# Redesigning a minibinder against a WYL domain-containing protein

The target is a WYL domain-containing protein from Methanosarcinaceae.

Target sequence: MSLEIIKQAITNRNIIRFYYDDKQRIVEPYLIGNTSTGKQSLRAYQIGGYSNSKIPAWKIFTVMNMYDVVLTDDSFSRRPDYNPNDRGMMSILYRVE

Starting binder: LQEELEAMSDEELYERFGKMTDEEFDENTKGLSDKLFRRIQKIFFKAFLERLRREGHQQHNNQ

All structures and binding outcomes here are computed predictions; none was measured in the laboratory.

## Arg38→Tyr and His60→Val

Are the binder replacements Arg38→Tyr and His60→Val neutral for binding?

Prediction: No, they are beneficial. In helix 4, Arg38 has no lasting target contact, whereas Tyr38 rests against the target's Arg87. An aromatic ring plausibly suits that positive neighbour better than another arginine. Loop position 60 makes no stable contact either way, though its contribution cannot be separated. The binder's Asp22 also trades a hydrogen bond to target Thr62 for bonds to Thr35 and Thr37. This mutant becomes the parent sequence, the baseline for comparison.

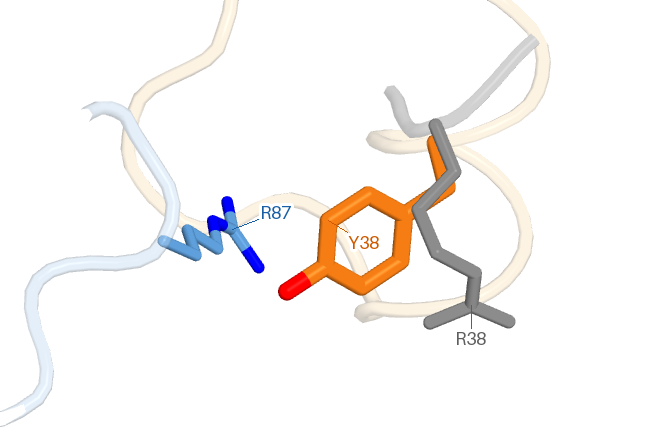
Arg38→Tyr beside target Arg87, with the old side chain gray, the new one orange and target residues blue. In every panel, a dashed line is a polar contact in that particular model; the description keeps to bonds found in a majority of the models.

## Glu15→Ala and Phe48→Tyr

Do Glu15→Ala and Phe48→Tyr hurt or help binding?

Prediction: They hurt, and the parent sequence stays. Position 15, in helix 2, does not engage the target. In helix 4, Tyr48 keeps phenylalanine's contact with target Thr37 and adds Gly38, while the binder's Asp22 loses its packing against target Thr35 and Thr37. These mixed changes do not clearly explain the decline.

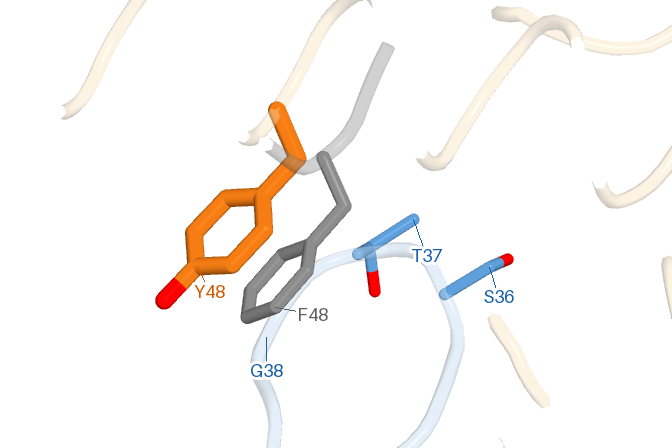
Phe48→Tyr near target Ser36, Thr37 and Gly38, with the parent overlaid on the mutant's pose.

## Lys42→Ala and Phe48→Tyr

Do Lys42→Ala and Phe48→Tyr make this a weaker binder?

Prediction: Yes, weaker, so neither is kept. Position 42, in helix 4, has no lasting target contact, and Tyr48 again covers target Thr37 and Gly38. The binder's Asp22 leaves target Thr35 and Thr37 for Lys39 and Thr62, an arrangement like the starting design's that may be less favorable.

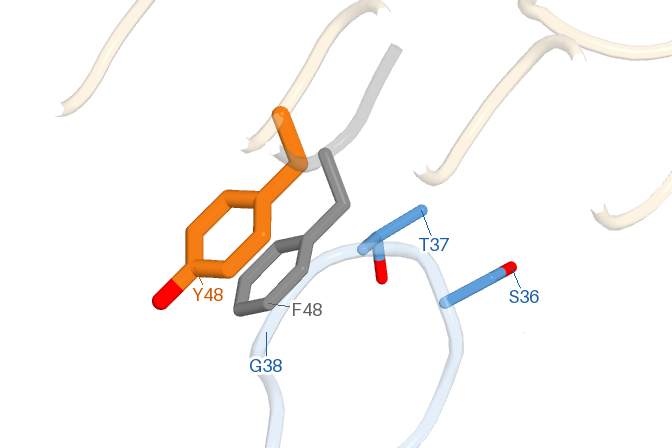
Phe48→Tyr by target Ser36, Thr37 and Gly38, with the parent superimposed on the mutant's pose.

## Phe45→Lys, Phe48→Tyr and Arg51→Phe

Are Phe45→Lys, Phe48→Tyr and Arg51→Phe likely to improve, impair or maintain binding?

Prediction: They likely impair it greatly, and are dropped. All lie in helix 4. Phe45 leans on target Ser36, while Lys45 meets Met90 instead. Tyr48 adds target Gly38, and position 51 stays out of contact. The binder's Asp22 again loses its hydrogen bonds to target Thr35 and Thr37, which may contribute, but no single replacement can be blamed.

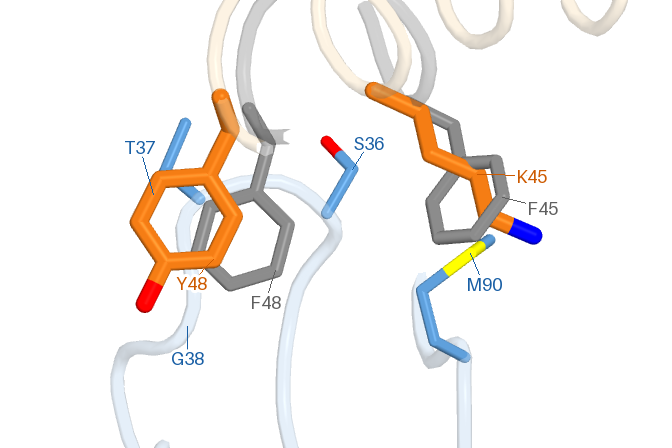
Phe45→Lys and Phe48→Tyr near target Ser36, Thr37, Gly38 and Met90, with the parent overlaid on the mutant's pose.

## Glu23→Ser and Glu27→Asp

Is combining Glu23→Ser with Glu27→Asp a neutral change?

Prediction: No, it is highly detrimental, and the parent sequence stands. In the parent's helix 3, Glu23 lies against target Tyr20 and hydrogen-bonds to it, while Glu27 only grazes Ser53 and Lys59. The mutant cannot be placed reliably, so its contacts are unknown. Both replacements shorten the side chain, and serine may fall short of Tyr20.

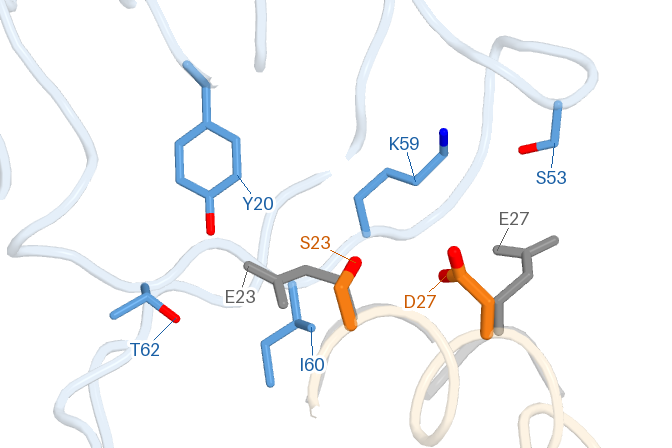
Glu23→Ser and Glu27→Asp, overlaid on the parent's pose, near target Tyr20, Ser53, Lys59, Ile60 and Thr62.

## Asp22→Glu, Tyr38→Arg and His57→Arg

Would Asp22→Glu, Tyr38→Arg and His57→Arg help binding or hurt it?

Prediction: They hurt badly and are discarded. No dependable binding arrangement emerges. The parent's Asp22, in helix 3, hydrogen-bonds to target Thr35 and Thr37, where the longer glutamate may not fit. Arg38 removes the ring beside target Arg87 and restores a like charge. His57, late in helix 4, has no stable contact to lose.

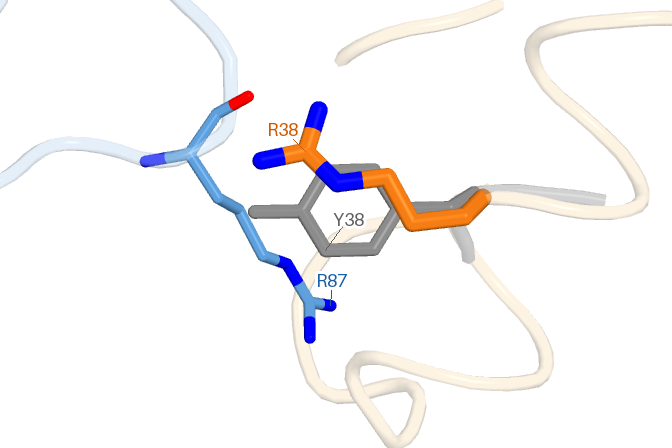
Tyr38→Arg beside target Arg87, overlaid on the parent's pose.

## Leu32→Ile and Phe44→Tyr

Is binding weaker with Leu32→Ile and Phe44→Tyr?

Prediction: Yes, far weaker, so the parent sequence remains. The mutant's position on the target is uncertain. In the parent, loop residue Leu32 hydrogen-bonds through its backbone to target Arg87, and Phe44 in helix 4 sits against Thr37. Isoleucine branches close to the backbone and could distort the loop, or tyrosine's hydroxyl could crowd the target.

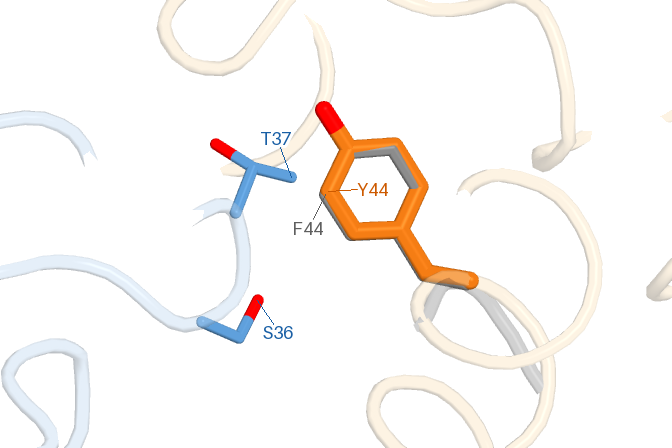
Phe44→Tyr near target Ser36 and Thr37, overlaid on the parent's pose.

## Lys30→Met and Phe48→Leu

Should Lys30→Met and Phe48→Leu improve, impair or maintain binding?

Prediction: They likely impair it severely, and are not retained. Loop residue Lys30 hydrogen-bonds to the backbone of target Trp58. Methionine lacks the amino group and merely rests against that residue. Leu48 still meets target Thr37, but without a broad ring. Losing either the polar link or the aromatic surface could account for the drop.

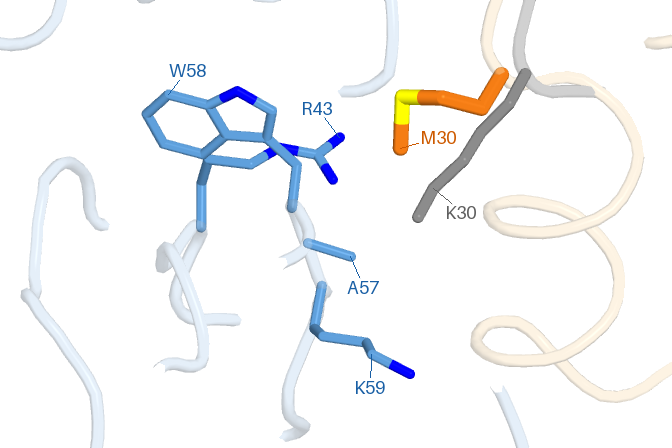
Lys30→Met among target Arg43, Ala57, Trp58 and Lys59.

## Gly31→Pro, Phe44→His and Phe48→Tyr

Are Gly31→Pro, Phe44→His and Phe48→Tyr neutral as far as binding goes?

Prediction: No, they are beneficial, and this mutant becomes the parent sequence. His44 preserves the contact with target Thr37 and also touches and hydrogen-bonds to Ser36. A compact polar ring seems well matched to this hydroxyl-bearing loop. Tyr48 extends to target Gly38. Pro31 gives up glycine's faint contact with target Arg87 but may stiffen the binder's loop, where Lys30 gains a backbone hydrogen bond to Arg87. The binder's Asp22 adds a bond to target Ser41.

Credit belongs to the combination. Tyr48 also appears in weaker mutants, so its value may depend on its companions.

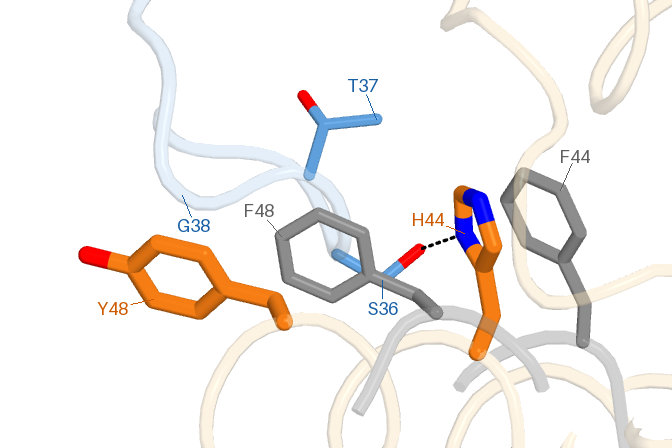
Phe44→His and Phe48→Tyr beside target Ser36, Thr37 and Gly38.

## Glu15→Ala, Phe45→Lys and Lys46→Gln

Do Glu15→Ala, Phe45→Lys and Lys46→Gln hurt or help?

Prediction: Neither, so the parent sequence is kept. Positions 15 and 46 stay out of steady contact. Lys45 touches target Ser36, as phenylalanine does, but misses Met90. The binder's His44 lets go of target Ser36, while its Glu23 gains contact with target Ile60 and its Glu27 bonds to Ser53. Gains and losses may roughly cancel.

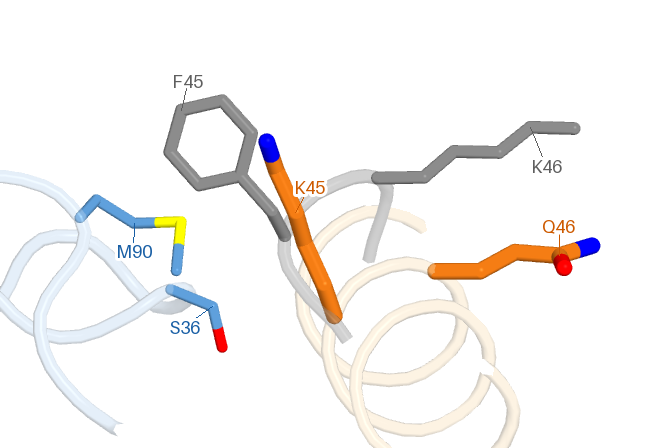
Phe45→Lys and Lys46→Gln with target Ser36 and Met90.

## Thr21→Ala, Phe37→Arg and Phe45→Leu

Do Thr21→Ala, Phe37→Arg and Phe45→Leu weaken the binder?

Prediction: Yes, greatly, and none is carried forward. The modelled complex is too uncertain to reveal new contacts. In the parent, loop residue Thr21 only brushes target Thr37, Phe37 in helix 4 lies against target Arg87 and Gly88, and Phe45 spans Ser36 and Met90. Since position 45 can tolerate lysine, Arg37 is the likelier suspect: it brings positive charge toward the target's Arg87.

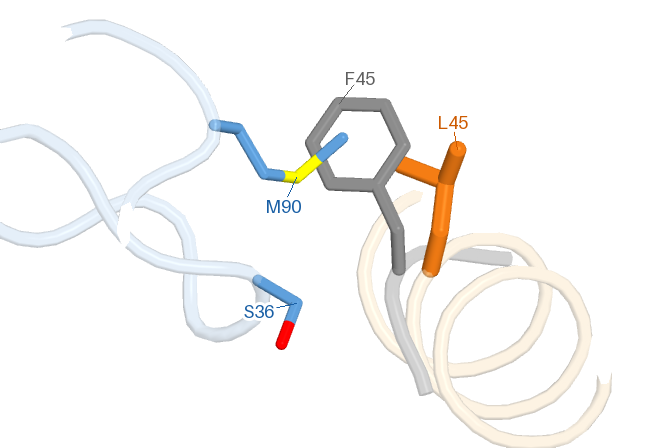
Phe45→Leu near target Ser36 and Met90, overlaid on the parent's pose.

## Asp22→Arg, Phe37→Met and Tyr48→Ile

Will Asp22→Arg, Phe37→Met and Tyr48→Ile improve, impair or maintain binding?

Prediction: They likely impair it sharply, leaving the parent sequence in place. No trustworthy pose is found. The parent's Asp22 hydrogen-bonds to target Thr35, Thr37, Ser41 and Thr62, a cluster of hydroxyls suited to a small carboxylate and probably not to a long, positive arginine. The other replacements remove the rings facing target Arg87 and Gly88, and Thr37 and Gly38.

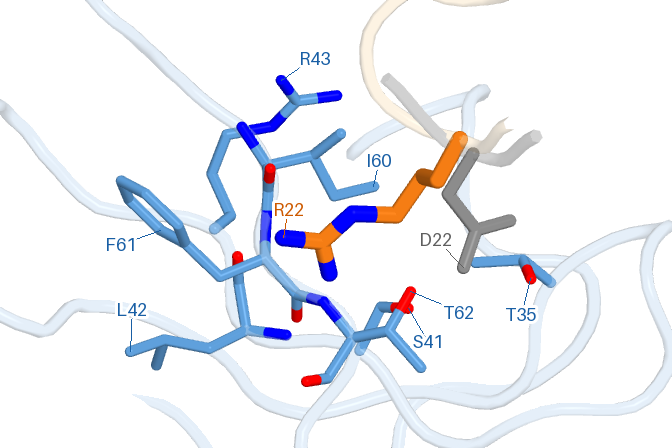
Asp22→Arg, overlaid on the parent's pose, among target residues including Thr35, Ser41, Arg43 and Thr62.

## Phe25→Glu, Leu32→Ile and Phe45→Tyr

Is the set Phe25→Glu, Leu32→Ile and Phe45→Tyr neutral?

Prediction: No, it is strongly detrimental and is set aside. Where the mutant sits is unclear. Phe25, in helix 3, hardly reaches target Ser36 and may mainly support the binder's core, which a charge would unsettle. Ile32 again alters the loop that holds target Arg87, and Tyr45 adds a hydroxyl where phenylalanine meets target Ser36 and Met90.

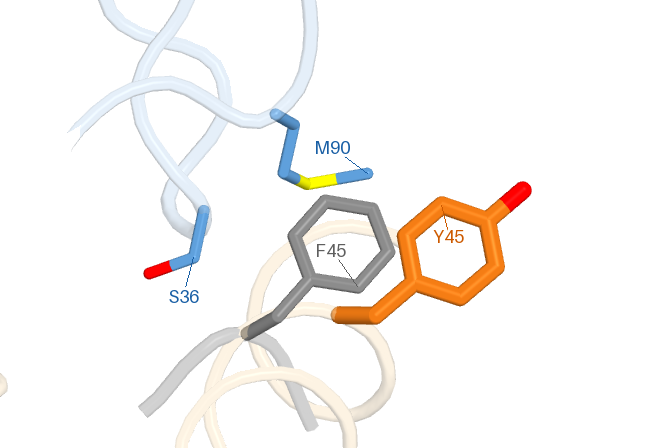
Phe45→Tyr with target Ser36 and Met90.

## Glu23→Asp, Lys30→Arg and Leu32→Tyr

Do Glu23→Asp, Lys30→Arg and Leu32→Tyr help or hurt binding?

Prediction: They hurt greatly, so the parent sequence is unchanged. The mutant lacks a convincing docked structure. Asp23 keeps its charge but may be too short to bond with target Tyr20. Bulkier residues at 30 and 32 could disturb the loop's hydrogen bonds to target Trp58 and Arg87. Preserving charge alone appears insufficient.

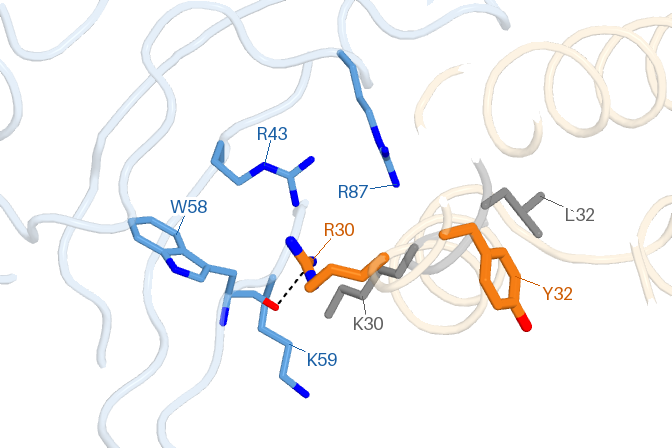
Lys30→Arg and Leu32→Tyr near target Arg43, Trp58, Lys59 and Arg87.

## Phe45→Lys and His57→Leu

Do Phe45→Lys and His57→Leu give a weaker binder?

Prediction: No, binding is about the same, and the parent sequence stays. Lys45 again retains target Ser36 and loses Met90, perhaps because its hydrocarbon stem partly stands in for the ring. Position 57 remains unengaged. The binder's His44 loses its hydrogen bond to target Ser36 while Tyr48 gains contact with target Lys39, suggesting that this edge of the interface can adjust.

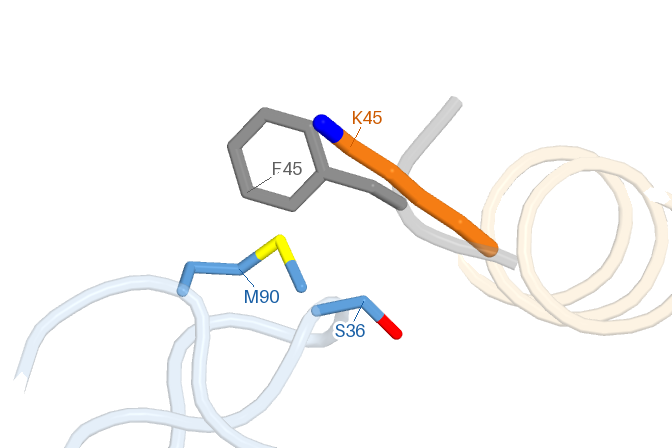
Phe45→Lys beside target Ser36 and Met90.

## Asp22→Glu and His44→Phe

Are Asp22→Glu and His44→Phe likely to improve, impair or maintain binding?

Prediction: They likely impair it drastically, and are rejected. The mutant has no well-defined placement. Phe44 cannot form histidine's hydrogen bond to target Ser36, but earlier parents dock with phenylalanine there. Suspicion therefore falls more on Glu22, whose extra carbon may push its carboxylate out of register with the target's hydroxyls.

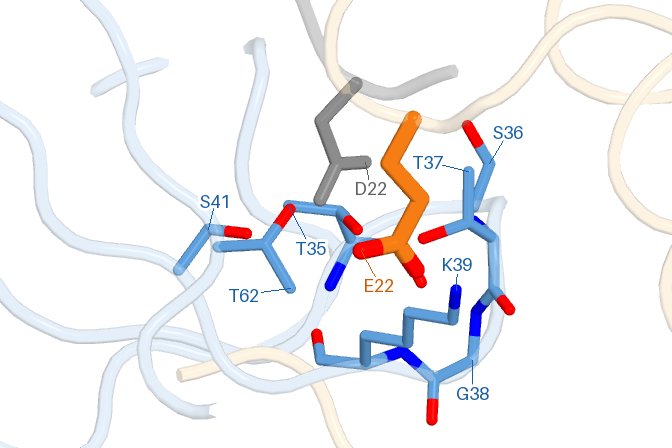
Asp22→Glu, overlaid on the parent's pose, near target residues including Thr35, Thr37, Ser41 and Thr62.

## Ser9→Thr and Arg51→Phe

Are Ser9→Thr and Arg51→Phe neutral changes?

Prediction: No, they are detrimental, and are not adopted. Neither loop position 9 nor position 51 in helix 4 holds a target contact before or after, so contacts do not explain the result.

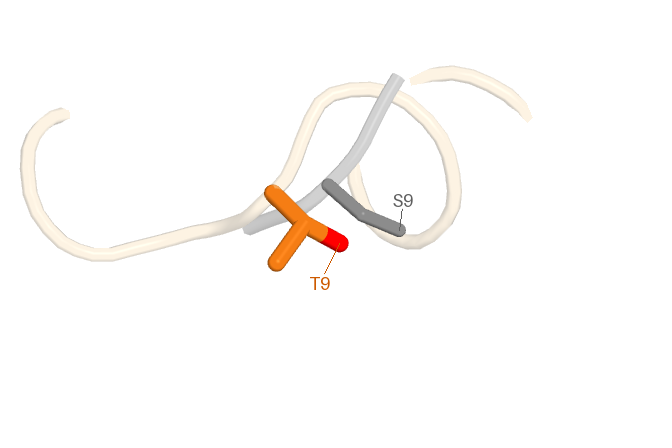
Ser9→Thr, with no target residue near enough to be drawn.

## What the target wants from a binder

The best design carries Gly31→Pro, Arg38→Tyr, Phe44→His, Phe48→Tyr and His60→Val. It is predicted to bind far better than the starting binder, with a confidently modelled interface.

Final binder: LQEELEAMSDEELYERFGKMTDEEFDENTKPLSDKLFYRIQKIHFKAYLERLRREGHQQVNNQ

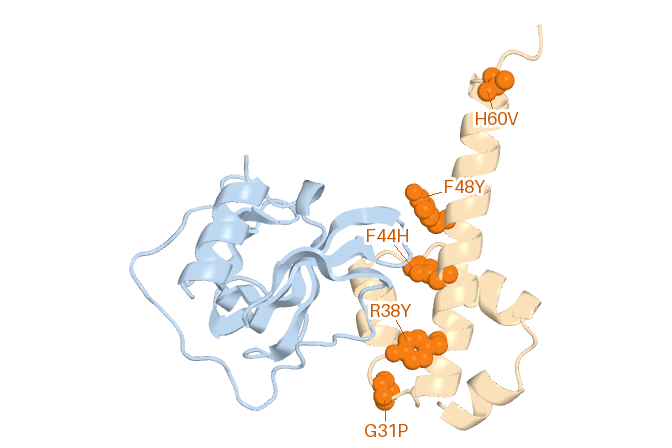
The final complex, with the target pale blue, the binder pale orange and side chains that differ from the start as orange spheres.

Because replacements always come in groups, preferences at single positions are inferences. In helix 3, the predictions favor acids of the proper length: Asp22 among the target's Thr35, Thr37, Ser41 and Thr62, and Glu23 reaching its Tyr20. Asp26, never replaced, forms a salt bridge with target Arg43.

The target's Arg87 is a central anchor, met by the binder's backbone at Thr29, Lys30 and Leu32, the charge of Asp34, a hydrogen bond from Gln41, and the rings of Phe37 and Tyr38. Lys30 also bonds to the backbone of target Trp58. Along the target's Ser36 to Gly38, the predictions favor polar rings, His44 and Tyr48, together with Pro31 in the binder's loop. Position 45 can take phenylalanine or, in this setting, lysine.

The predictions argue against lengthening Asp22, shortening Glu23, replacing Lys30 or Leu32, putting arginine at 37 or 38, and giving up the ring at 48.